Side-chain substitutions in a minibinder against a Lewinellaceae sensor of ECF-type sigma factor

The target was a sensor of ECF-type sigma factor from Lewinellaceae.

Target sequence: MKKWMIMLVCLFGATLAQAQFFDDPEPAESQGPIMERVRAQRIAFITDQMKLTPSESERFWPVMREFENKEAAVRKKYRLTRRIDDLTDAEAEEALNNRLKMEEELLTLKREYAGKLLDVLPGRKLILYHKADLEFKRMILERAGQLRRNNRNGFKNN

Starting minibinder sequence: MDLIDLAQRVLRYAEEKGISEDDRVFLIYVVYAAVTAREEDGDDDDDDFDEVEDEVMDLIDALA

Predicted structure:
Amino acid sequence: MKKWMIMLVCLFGATLAQAQFFDDPEPAESQGPIMERVRAQRIAFITDQMKLTPSESERFWPVMREFENKEAAVRKKYRLTRRIDDLTDAEAEEALNNRLKMEEELLTLKREYAGKLLDVLPGRKLILYHKADLEFKRMILERAGQLRRNNRNGFKNN
Amino acid sequence: MDLIDLAQRVLRYAEEKGISEDDRVFLIYVVYAAVTAREEDGDDDDDDFDEVEDEVMDLIDALA
Repeated sequence: MKKWMIMLVCLFGATLAQAQFFDDPEPAESQGPIMERVRAQRIAFITDQMKLTPSESERFWPVMREFENKEAAVRKKYRLTRRIDDLTDAEAEEALNNRLKMEEELLTLKREYAGKLLDVLPGRKLILYHKADLEFKRMILERAGQLRRNNRNGFKNN
Repeated sequence: MDLIDLAQRVLRYAEEKGISEDDRVFLIYVVYAAVTAREEDGDDDDDDFDEVEDEVMDLIDALA
């Protein structure tokens, strides 16, 4: 009953930030050499974690980038531009309804791209994408937390 | 403010503080990870970007 829902969640945990940093088509001068390194390093890490061959990587990333760009556009369309603490009850109800509309559009998009991605990779490799991206983020946040602890309270290395 | 604007602010401040190129790359990953964690929690507003900016600027000050 939920097999395809579980696959969609495992495959498509993408966010607006992910698309903006890694698959946004904005002009290169606004992003510079640092952003090129950031993009390349994430792609390399995830490609390795998914165990993609060079041929598989070349077919996968263009499709995944297209999906992530479209996902970001949907999220941007429904982005709340006010602080949650500043909303009236009526405004909060409208925001909840808009979130539901966003989720409906995202699910439709995820179903479309699940089909496209399964045309270029076996499902066993695709399911690894979300786990690889979570591991990448977890490693970054752990290092940032260690740096903050070391500077705030004197050094205690775990 | 959008995520690219935040990243540019972080890079500009880090460069002003003399942060190495490798640490500037790391800082952008921190921005990415912190924003996406808040988006996944369903708290997707401009207040999140201000919170992330404050946290990363504190980290830059600590690295400098």

All structures and binding changes described here were computed by a model that evaluated predicted interfaces, and none was measured.

Mutant A62I was predicted to enhance affinity. In the binder's third helix, Ala62 had touched only target Asn151, whereas isoleucine also lay against Arg148 and formed a backbone hydrogen bond with Lys156. The larger branched side chain probably made use of the hydrocarbon stem of the arginine. This mutant became the baseline.

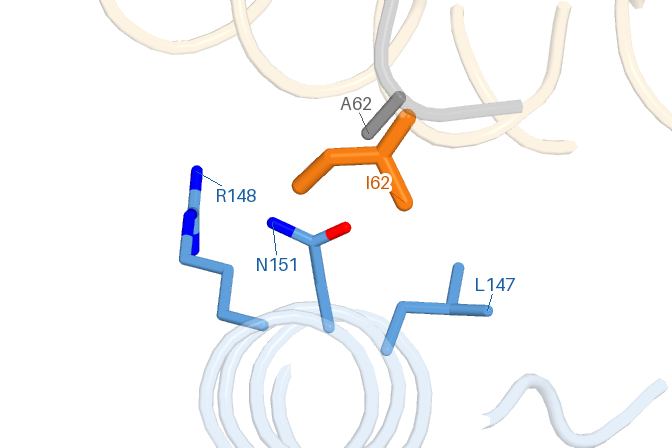
A62I near target Leu147, Arg148 and Asn151, with the old side chain in gray, the new one in orange and target residues in blue. Each close-up shows one of several predicted models, with close polar atoms joined by dashes; some don't hold up in repeat predictions, and the text doesn't count them.

The model estimated that V25D greatly diminished binding. Val25, in the binder's second helix, had nestled against target Ile34, Arg37 and Val38, and the mutant could not be reliably placed on the target. Burying a carboxylate beside two hydrophobic residues presumably cost more than the nearby arginine could repay.

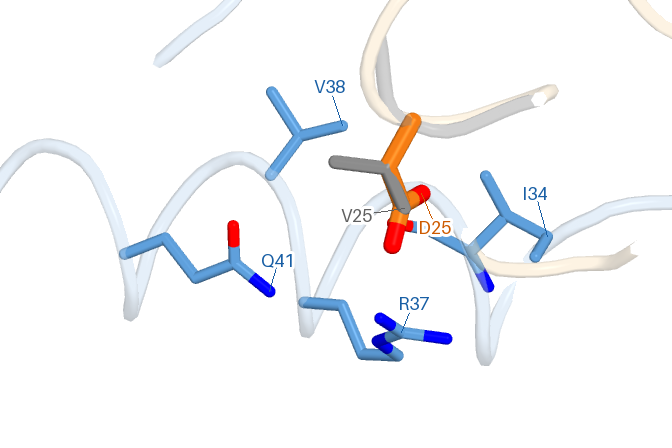
V25D superimposed on the baseline pose, with target Ile34, Arg37, Val38 and Gln41.

The effect of D22E was to lower predicted affinity. Asp22, also in the second helix, had formed a salt bridge with target Arg37, which glutamate only grazed. Since the charge was conserved, the extra methylene group probably carried the carboxylate out of position.

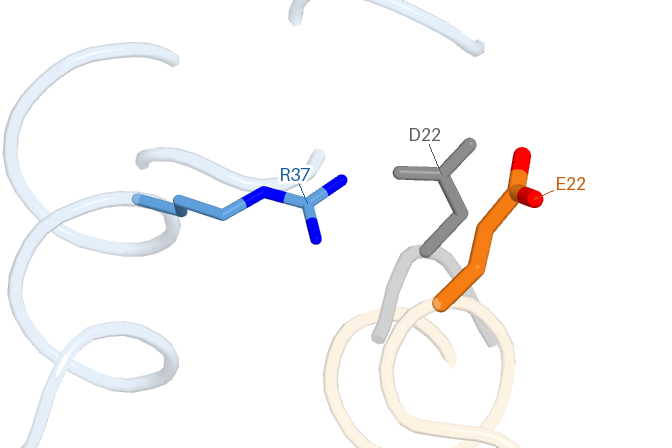
D22E beside target Arg37.

The sequence containing Q8H, I62T and L63R was predicted to bind much more loosely. No dependable pose emerged. The binder's Gln8 had made no lasting contact, but Ile62 had rested against target Arg148 and Asn151, and Leu63 against Leu147. Making this nonpolar helix end polar, with a positive charge near a target arginine, was a plausible cause, although the substitutions were not separated.

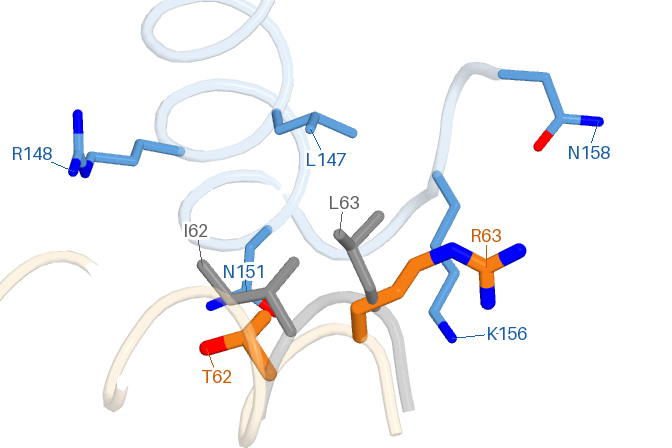
I62T and L63R superimposed on the baseline pose, near target Leu147, Arg148 and Asn151.

The combination of D44S, E55D and L59V was classed as lowering predicted affinity. In the binder's loop, Ser44 lost the salt bridge that aspartate had made with target Arg79. In the third helix, Val59 kept leucine's contact with target Arg148 but no longer reached Ala144 or Leu147. At binder position 55, a salt bridge to Arg148 replaced a backbone hydrogen bond, a gain that apparently failed to offset the losses.

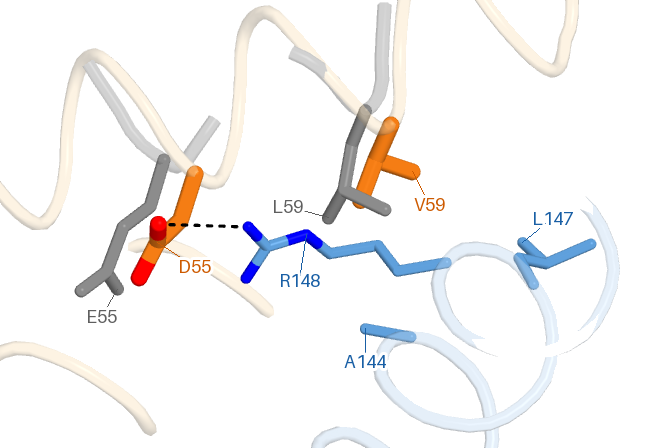
L59V and E55D with target Ala144, Leu147 and Arg148.

By the model's estimate, D2E left binding essentially unchanged. Near the start of the binder's first helix, Asp2 had only brushed target Gln20, while glutamate hydrogen-bonded to it and paired with Arg79. Such peripheral polar contacts may have gained little over contact with water, and the baseline was retained.

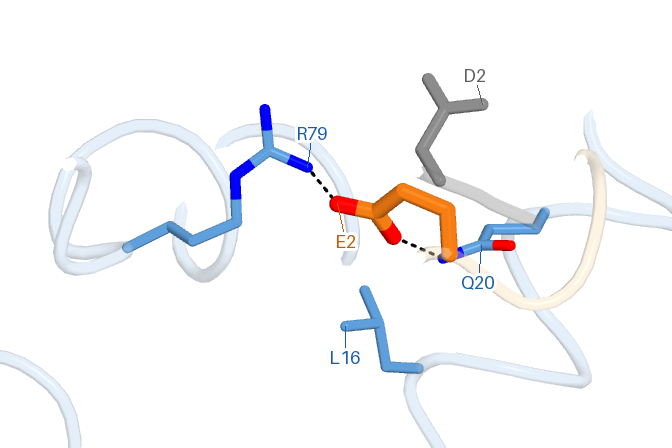
D2E with target Leu16, Gln20 and Arg79.

Predicted affinity also stayed about level with D22N, which was not adopted. The binder's salt bridge with target Arg37 became a hydrogen bond. Set beside the glutamate result, this suggested that side-chain length mattered more than charge at position 22.

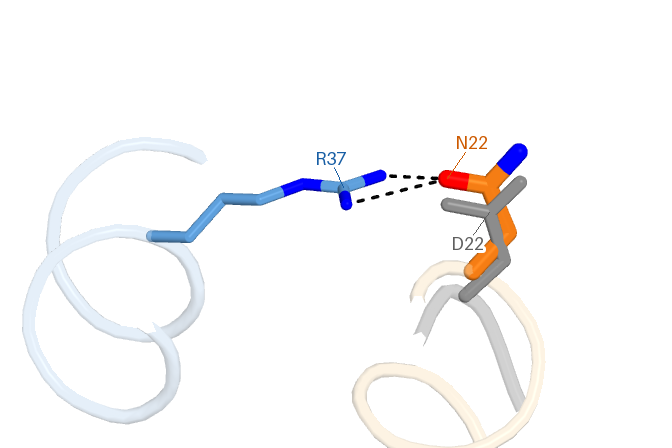
D22N beside target Arg37.

The sequence containing E39D was predicted to bind about as tightly as the baseline. Late in the binder's second helix, Glu39 had leaned on target Leu16, whereas aspartate scarcely reached Ala17. That contact seemed to contribute little in this pose, and glutamate was kept.

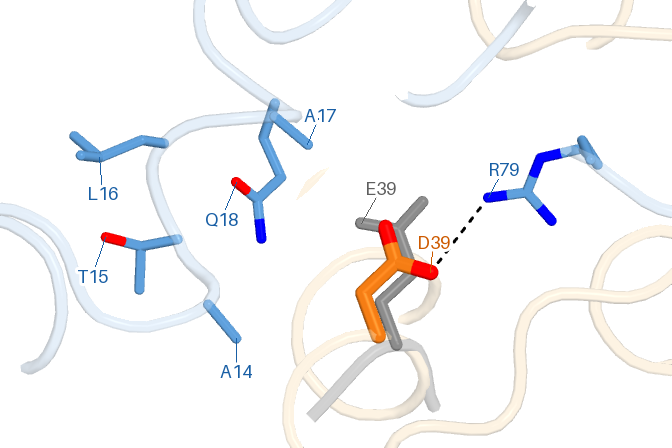
E39D with target Thr15, Leu16, Ala17 and Arg79.

Mutant I62Q was predicted to reduce affinity. Glutamine made a backbone hydrogen bond with target Asn151 but gave up isoleucine's nonpolar contacts with Arg148 and Asn151. The binder's Asp23 also lost its salt bridge to target Arg143. Position 62 thus appeared to reward hydrophobic bulk rather than size alone.

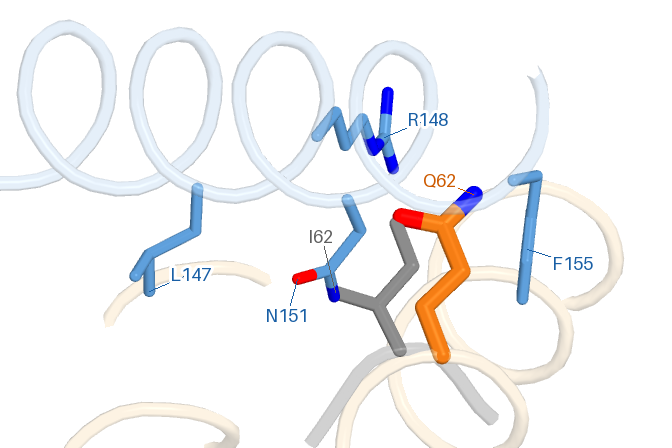
I62Q with target Leu147, Arg148, Asn151 and Phe155.

The model estimated that A33Q sharply weakened binding. Ala33, midway along the binder's second helix, had fitted against target Lys137 and Leu141, and the mutant had no credible pose. A long polar side chain probably could not be accommodated where the helices approached so closely.

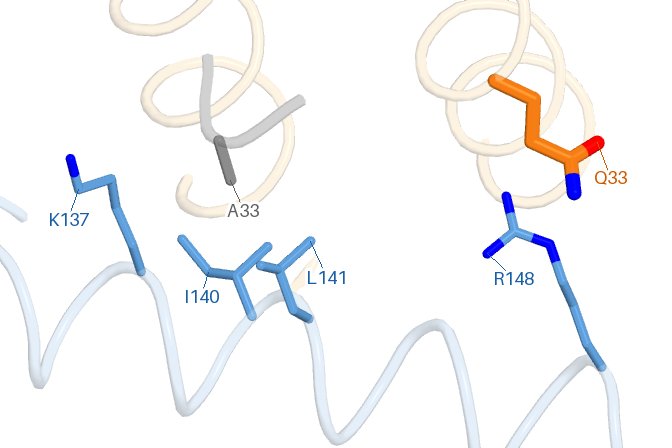
A33Q superimposed on the baseline pose, with target Lys137, Ile140 and Leu141.

Together, A7E and D58E raised predicted affinity substantially. In the binder's first helix, Ala7 had contacted target Phe21, whereas glutamate only skimmed Met35, and position 58 in the third helix had no persistent partner before or after. These local contacts did not explain the gain. The pose shifted, however: the binder's Leu3 and Ile28 left target Phe21, Leu11 met target Met35, and Glu39 and Asp44 formed salt bridges with target Arg75. The rearrangement may have been responsible, though neither substitution could be credited alone. Both entered the baseline.

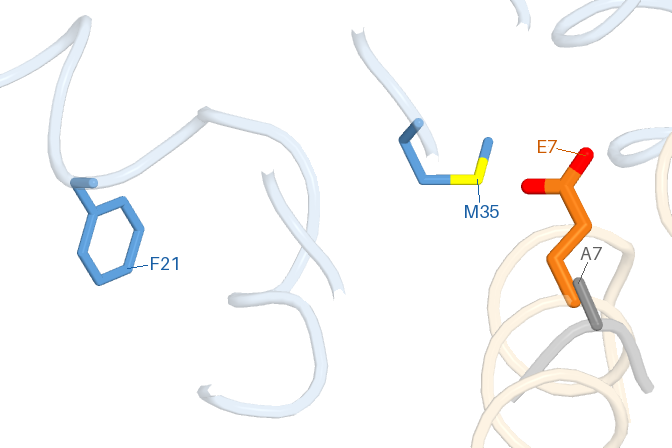
A7E with target Phe21 and Met35.

The sequence containing E15A, E21T and E39K was predicted to bind far more loosely. The model found no convincing placement for it. In the baseline, the binder's Glu15 had hydrogen-bonded to target Gln31, while Glu21 and Glu39 had paired with target Arg37 and Arg75. Removing these carboxylates and putting lysine opposite an arginine probably spoiled the charge complementarity, but the share of each substitution remained unknown.

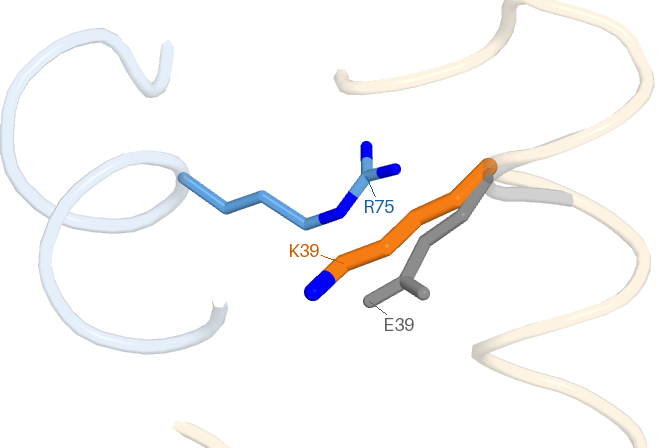
E39K superimposed on the baseline pose, beside target Arg75.

Mutant Q8R was classed as preserving predicted affinity and was not carried forward. Gln8, in the binder's first helix, had lacked a regular partner, and arginine made only a glancing contact with target Gln31. The position appeared to lie outside the working interface.

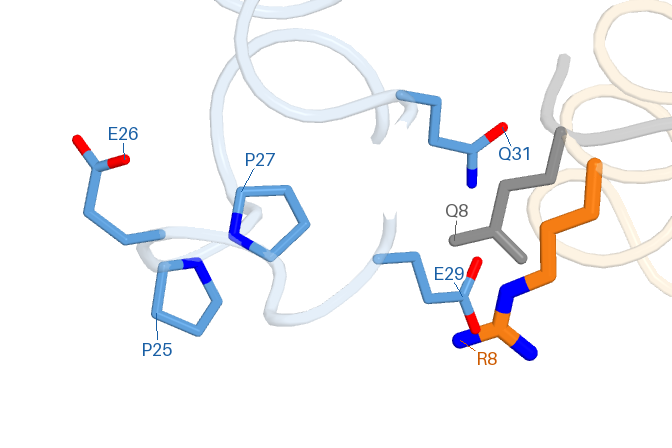
Q8R near target Glu26, Pro27, Glu29 and Gln31.

According to the model, E39M diminished binding. Methionine lay against target Ala17 and Arg75 but could not reproduce glutamate's salt bridge with Arg75. In this pose, the charge at binder position 39 seemed to be worth more than added nonpolar contact.

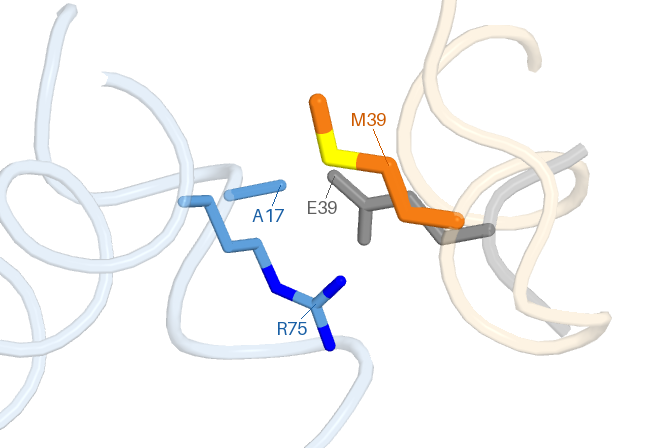
E39M with target Ala17 and Arg75.

The effect of D45W was to raise predicted affinity. In the binder's acidic loop, Asp45 had touched only target Leu80. Tryptophan contacted Leu80, Ile84, Ala95, Leu96 and Arg99, and its backbone hydrogen-bonded to that of Leu80 as the pose shifted again. The indole ring probably filled a largely hydrophobic pocket that aspartate had left unused. This mutant became the baseline.

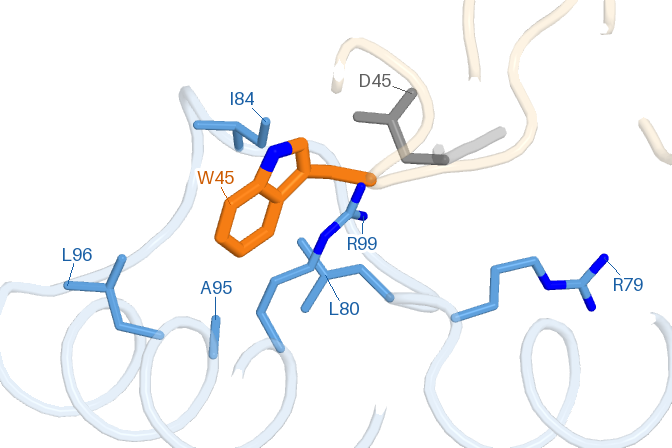
D45W among target Leu80, Ile84, Ala95, Leu96 and Arg99.

The sequence containing L6M, Y29L and E55Y was predicted to bind more tightly. Binder position 6 remained away from the target. In the second helix, Leu29 lost tyrosine's hydrogen bonds to the backbone of target Val38 and Arg42, but kept its contacts with Val38, Phe136 and Ile140 and added Gln41. In the third helix, Tyr55 covered target Ala144 and Arg148, where glutamate had hardly reached the arginine. Better nonpolar contact at either site could have explained the gain, and all three substitutions joined the baseline.

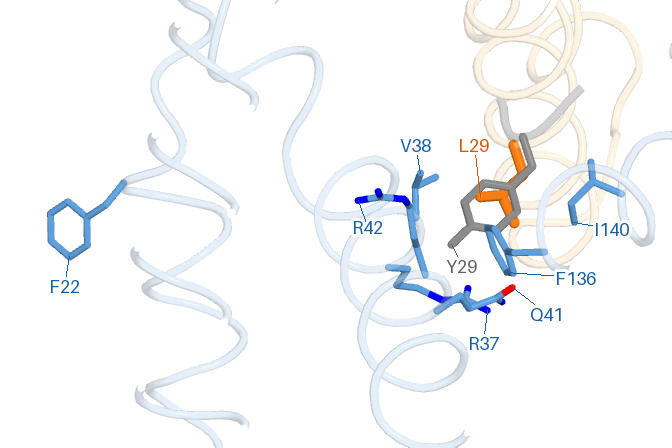
Y29L with target Val38, Gln41, Arg42, Phe136 and Ile140.

Mutant W45N was predicted to lower affinity severely. It yielded no trustworthy pose, whereas the binder's Trp45 had been seated among target Ile84, Ala95, Leu96 and Arg99. Earlier designs had tolerated aspartate here, so asparagine may have suffered from offering neither a ring for the pocket nor a charge for the surrounding arginines.

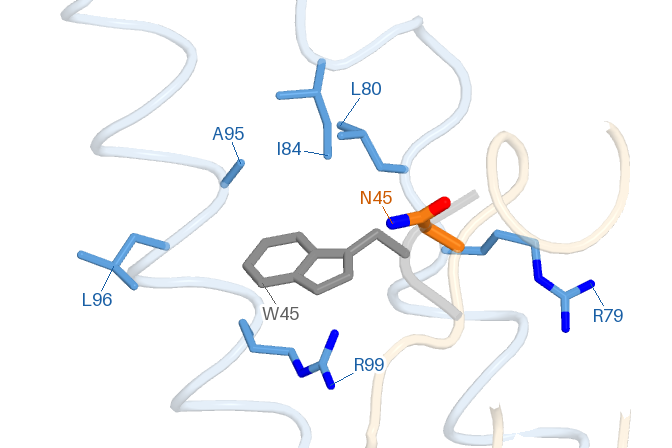
W45N superimposed on the baseline pose, with target Leu80, Ile84, Ala95, Leu96 and Arg99.

The model estimated that D2S with D46E made little difference to binding. Binder position 2 stayed clear of the target. In the loop, Asp46 had touched target Arg83 and hydrogen-bonded to the backbone of Ile84, whereas glutamate paired with Arg79, and the binder's Asp48 lost its salt bridge to target Arg83. One set of polar contacts seemed to have replaced another of similar value, and neither substitution was kept.

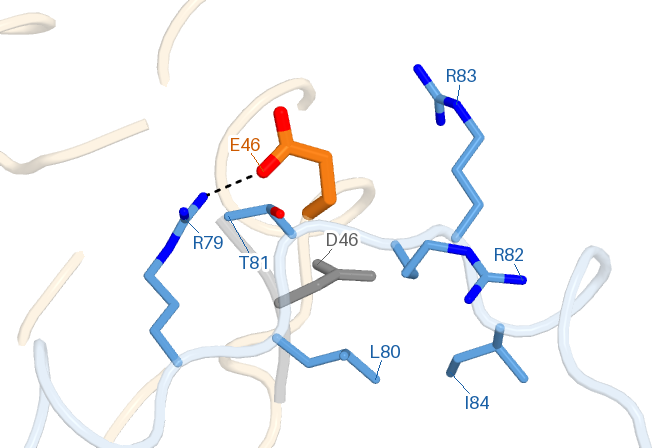
D46E with target Arg79, Arg83 and Ile84.

The best design therefore carried L6M, A7E, Y29L, D45W, E55Y, D58E and A62I. Its interface was modelled with confidence, and it was predicted to bind far better than the starting minibinder.

Final sequence: MDLIDMEQRVLRYAEEKGISEDDRVFLILVVYAAVTAREEDGDDWDDDFDEVEDYVMELIDILA

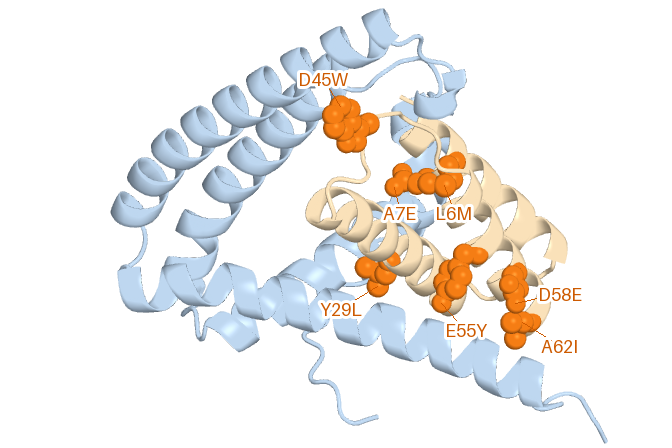
The final complex, with the target in pale blue, the binder in pale orange and the side chains that differ from the start as orange spheres.

Overall, the predictions favored a nonpolar face on the binder's second helix, with Val25, Ile28 and Leu29 around target Val38, Phe26 against target Ala144 and Leu147, and a small residue at position 33 beside target Lys137 and Leu141. In the third helix, they favored Tyr55, Leu59, Ile62 and Leu63 along the target surface from Ala144 to Asn151, although only position 62 was varied alone. In the loop, they favored a large aromatic residue at position 45, reaching target Ile84, Ala95 and Leu96.

Around these hydrophobic sites, the predictions favored acidic or polar partners for the target's basic residues: a short aspartate or asparagine at binder position 22 for Arg37, and carboxylates at 39 and 44 near Arg75. Binder positions 2 and 8 offered little. The changes to avoid, on this computed evidence, were a charge at position 25, a long polar side chain at 33, glutamine at 62, asparagine at 45, a lengthened side chain at 22 and the loss of several acidic residues from the edge of the interface.